Q: The target is a SAV-6107-like HEPN domain-containing protein.

Target sequence: MRDLADAEVAGLSPDRRFLIAYEAALTLATVPLFCAGYETHGAGHHWVTFQLLPHFMGEAISEVATYFESCRTKRNVGTYDRGGEISETEAGELTAEVSDFKTQVENWLRAVHPEYT

Starting minibinder: NPPPELEEKADDNPDVPVPPGALYLTARTGRGRILRIESLPGVSPRAFPEAALKWIAERRREEAAAQ

A: All structures and binding outcomes here are a model's predictions, not measurements.

Q: What happens when the binder's leucine 23 is changed to lysine?

A: The design is far less likely to bind, by the model. Leu23 sits in the binder's first strand, against the target's His45 and Val48, and the lysine variant cannot be placed reliably. A charge is probably costly in this partly nonpolar spot. The starting design remains the current lead.

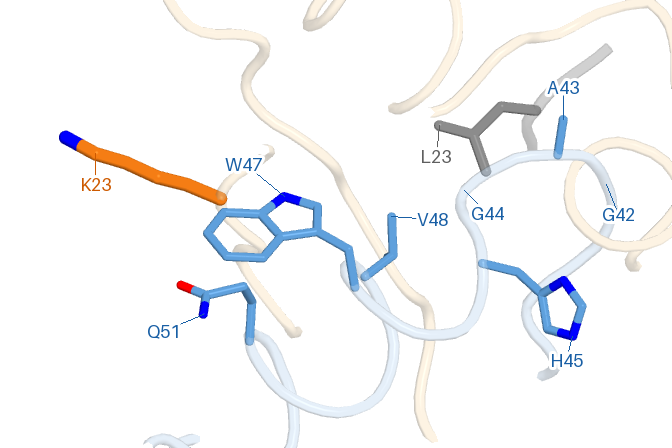
Leucine 23 to lysine, overlaid on the earlier pose, with the old side chain gray, the new one orange and target residues, including His45 and Val48, blue. Dashes in these pictures mark polar contacts in a single prediction; only those that persist from model to model count as bonds in the text.

Q: And alanine 27 to proline, in the same strand?

A: Predicted binding becomes far less likely. Ala27 rests on the target's Tyr38, between binder residues that hydrogen-bond to the target's backbone. Proline yields no dependable complex, plausibly because its ring distorts that strand pairing.

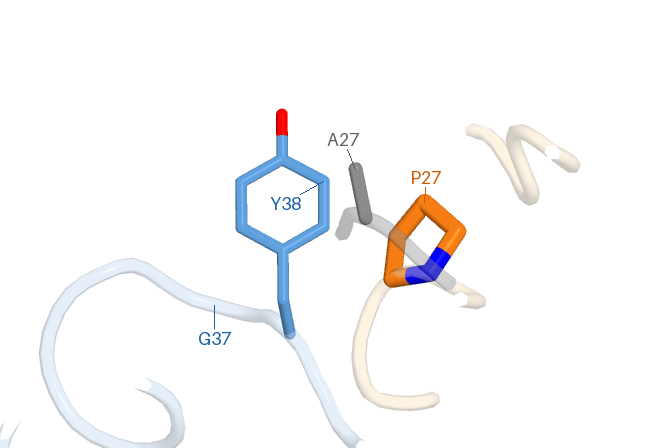
Alanine 27 to proline, beside the target's Gly37 and Tyr38.

Q: What about aspartate 12 to serine, in the first helix?

A: The model rates it less likely to bind. Asp12 hydrogen-bonds with the target's His46 and Arg72 and forms a salt bridge with its Arg75. Serine, shorter and uncharged, holds none of these, and the binder's Pro14 also loses its contacts. An acid seems to suit this basic patch.

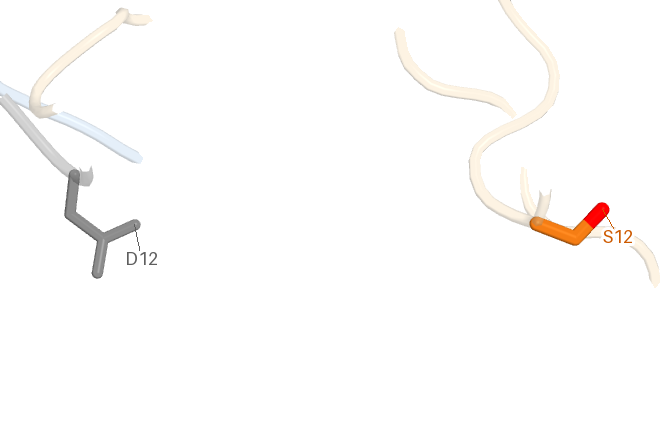
Aspartate 12 to serine, with the old binder overlaid on the new pose and no target residue near enough to draw.

Q: How does leucine 53 to methionine fare, in the second helix?

A: It is less likely to bind, according to the model. Both side chains lie against the target's Leu52 and His55, so the contacts offer little explanation. Methionine's flexibility may make it costlier to hold still.

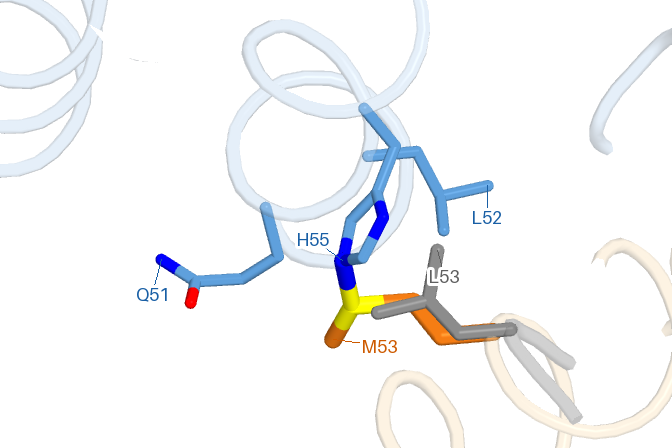
Leucine 53 to methionine, near the target's Gln51, Leu52 and His55.

Q: What does arginine 46 to leucine do?

A: It makes binding far less likely in the model. Arg46 lies on the target's Trp47, close to the like charge of its Arg72. Leucine removes that repulsion, yet no reliable arrangement emerges. Arginine's long, cationic side chain may suit the tryptophan ring better.

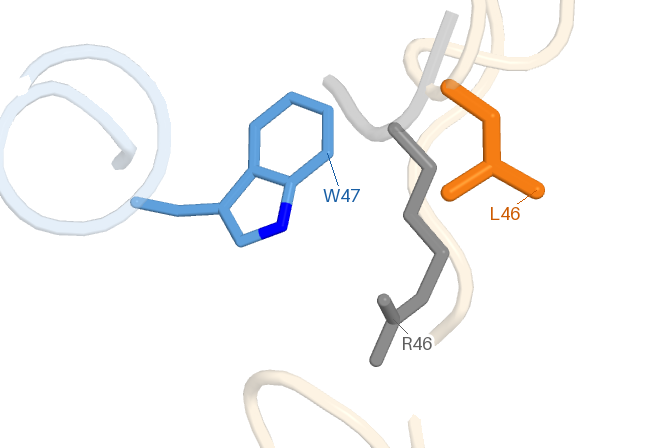
Arginine 46 to leucine, with the target's Trp47.

Q: And arginine 59 to methionine?

A: The predicted likelihood of binding is about the same. Arg59 hydrogen-bonds to the target's Tyr38, which methionine only grazes, so that bond appears dispensable. The substitution is not kept.

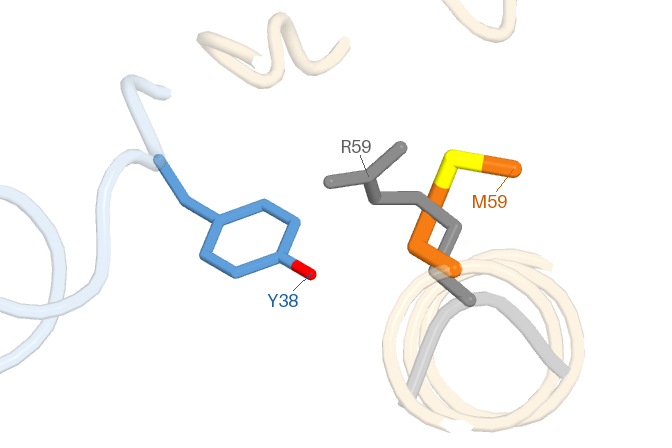
Arginine 59 to methionine, beside the target's Tyr38.

Q: Back in the strand, what about arginine 28 to histidine?

A: By the model, this variant is less likely to bind. Histidine keeps the backbone hydrogen bond with the target's Gly37, but loses arginine's salt bridge to target Glu39, along with its packing and hydrogen bond at target Phe34. Reach and charge both seem useful here.

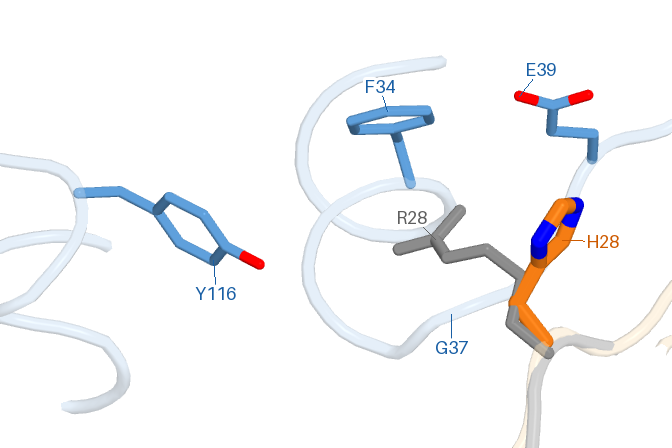
Arginine 28 to histidine, among the target's Phe34, Gly37, Glu39 and Tyr116.

Q: What comes of arginine 60 to phenylalanine?

A: The modelled chance of binding drops sharply. Arg60, in the second helix, leans on the target's His55 and hydrogen-bonds to it. Phenylalanine's ring cannot replace that bond and merely brushes the target's Tyr38. The binder's Arg28 also loses hold of target Phe34, suggesting a wider disturbance.

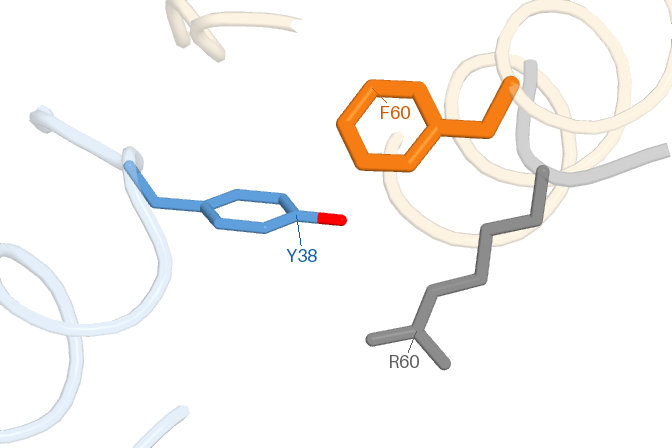
Arginine 60 to phenylalanine near the target's Tyr38, with the old binder overlaid on the new pose.

Q: How does the round with proline 49 to leucine go?

A: The design is more likely to bind, by the model, and becomes the current lead. Pro49 touches the target's Trp47, Val48 and Gln51, and leucine trades Val48 for Leu52. It may fill this largely nonpolar surface better, and may also steady the second helix by restoring a backbone hydrogen-bond donor. Elsewhere, the binder's Asp12 swaps its hydrogen bond to target His46 for one to target Asn76.

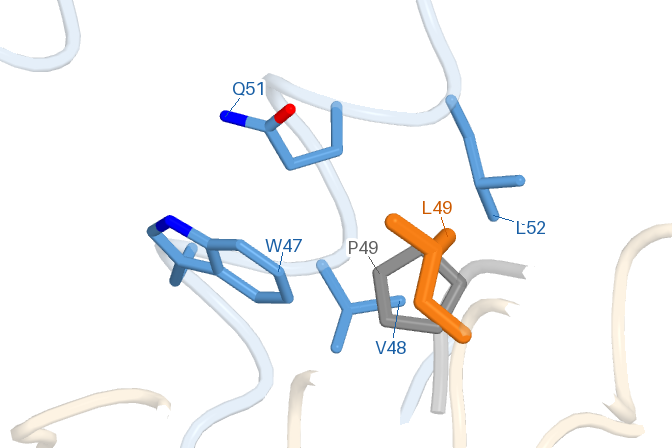
Proline 49 to leucine, with the target's Trp47, Val48, Gln51 and Leu52.

Q: With Leu49 in place, what about aspartate 11 to histidine?

A: Binding is predicted to be less likely. In the current lead, Asp11 only skims the target's Gly44, His46, Arg72 and Asn76. Histidine makes no lasting contact, and the binder's Asp12 and Pro14 lose contacts too. The acid may help position the first helix.

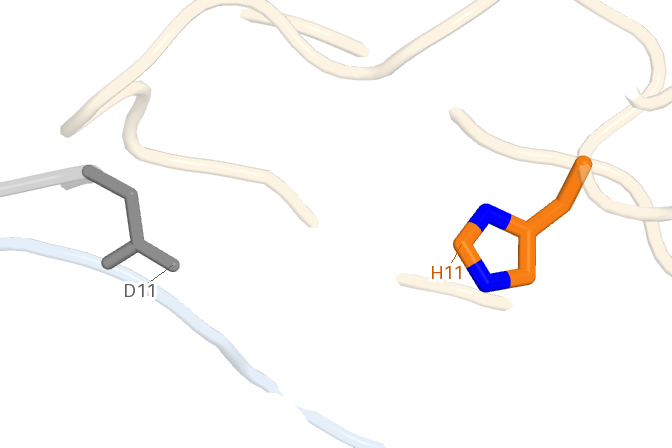
Aspartate 11 to histidine, with the old binder overlaid on the new pose and no target residue within drawing range.

Q: And arginine 46 to phenylalanine?

A: The model finds it far less likely to bind. Arginine's packing against the target's Trp47 gives way to a complex too uncertain to interpret. Since leucine fares similarly, a hydrophobic side chain, even an aromatic one, seems insufficient here.

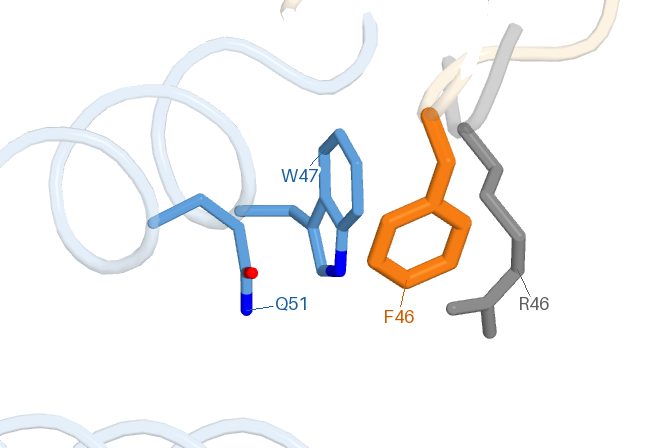
Arginine 46 to phenylalanine, near the target's Trp47 and Gln51.

Q: What about alanine 22 to leucine, in the loop before the strand?

A: That lowers the predicted likelihood of binding. Either residue makes the same backbone hydrogen bond with the target's Ala43, and no contact is lost, so the cause is unclear. The extra bulk finds no partner of its own.

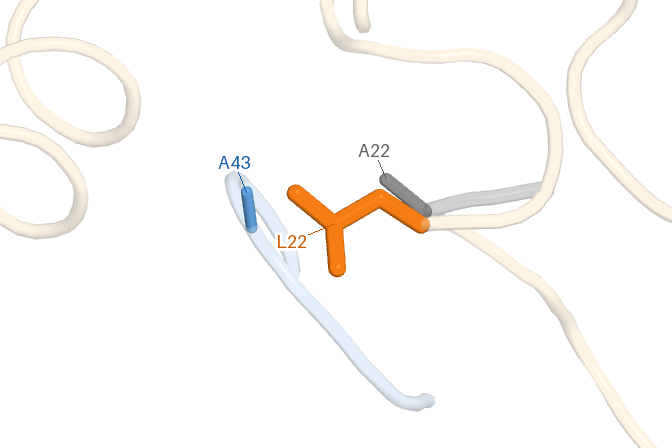
Alanine 22 to leucine, beside the target's Ala43.

Q: What follows from proline 45 to alanine, in the second helix?

A: In the model, it is about as likely to bind as the current lead, which stays unchanged. Both residues touch the target's Trp47, so the proline ring appears unnecessary.

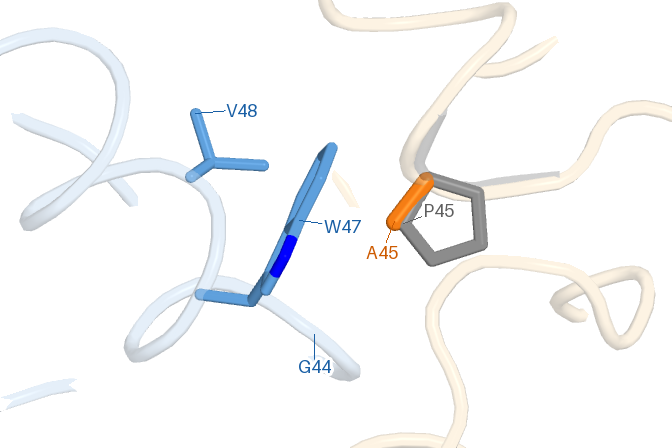
Proline 45 to alanine, with the target's Gly44, Trp47 and Val48.

Q: And isoleucine 56 to leucine?

A: This one is less likely to bind, by the model. Both isomers reach from the second helix to the target's Tyr38 and Phe56. The contacts do not distinguish them, though isoleucine's branching may fit those rings more closely.

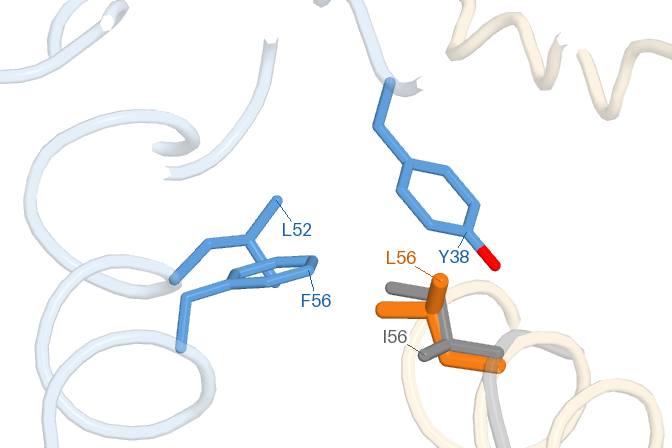
Isoleucine 56 to leucine, among the target's Tyr38, Leu52 and Phe56.

Q: How does lysine 9 to arginine fare, in the first helix?

A: Predicted binding is far less likely. Neither side chain holds a stable contact with the target, and the charge is conserved. However, the binder's Asp12 loses its bonds to target Arg72 and Asn76, and its Pro14 leaves target Trp47, despite gains in and near the strand. The helix may shift, but that does not clearly explain so large a drop.

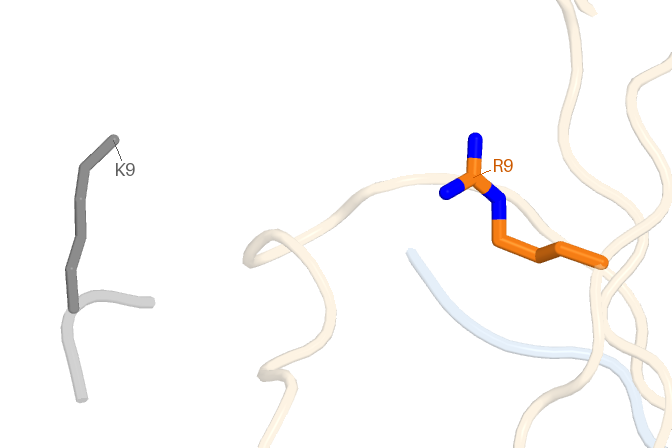
Lysine 9 to arginine, with the old binder overlaid on the new pose and no target residue close enough to show.

Q: What does tryptophan 55 to phenylalanine do?

A: It makes the design more likely to bind, by the model, and is kept. Both rings rest on the target's Tyr38, while the neighbouring binder residue Ile56 now also reaches target Leu52. The smaller ring may let the second helix settle better, although that added contact also appears in variants that fare worse.

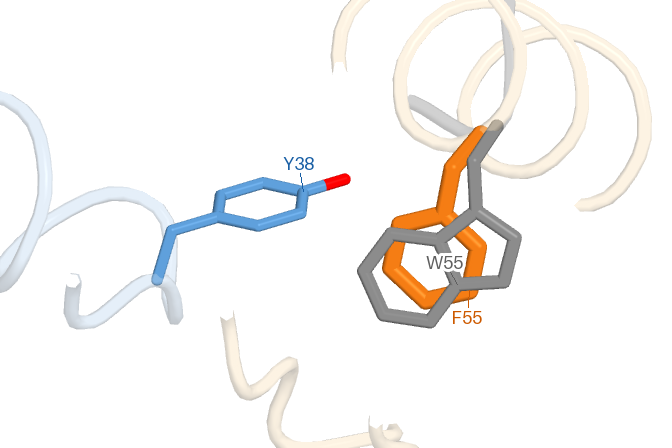
Tryptophan 55 to phenylalanine, beside the target's Tyr38.

Q: Which design is best overall?

A: The one carrying proline 49 to leucine and tryptophan 55 to phenylalanine. By the model, it is far more likely to bind than the starting design, and its interface is confidently predicted.

Final sequence: NPPPELEEKADDNPDVPVPPGALYLTARTGRGRILRIESLPGVSPRAFLEAALKFIAERRREEAAAQ

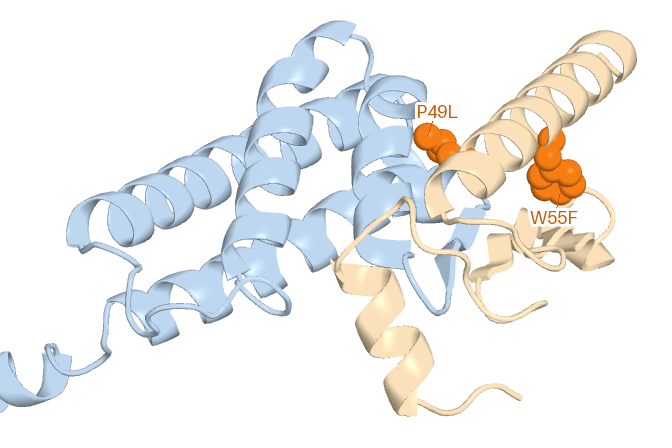
The whole final complex, with the target pale blue, the binder pale orange and the substituted Leu49 and Phe55 as orange spheres.

Q: What does this target want from a binder?

A: The predictions favor backbone pairing between binder residues 22, 24, 26 and 28 and the target's Ala43, His41, Glu39 and Gly37. Along that binder stretch, they favor alanine at 22 and 27, nonpolar leucine at 23, and arginine at 28 to reach the target's Glu39.

The second helix covers the target's Tyr38, Trp47, Leu52, His55 and Phe56. Here the preference is for the binder's hydrophobic Leu49, Leu53, Phe55 and Ile56, flanked by Arg46 and Arg60. Positions 45 and 59 each tolerate the one substitution tried. In the first helix, aspartates at 11 and 12 are favored near the target's basic patch, though only Asp11 keeps steady contacts in the final complex.

The predictions argue against a charge at 23, proline at 27, bulk at 22, removing either aspartate, and hydrophobic replacements for Arg46 or Arg60. Even conservative substitutions at 9, 53 and 56 make predicted binding less likely, so similar chemistry does not guarantee a similar fit.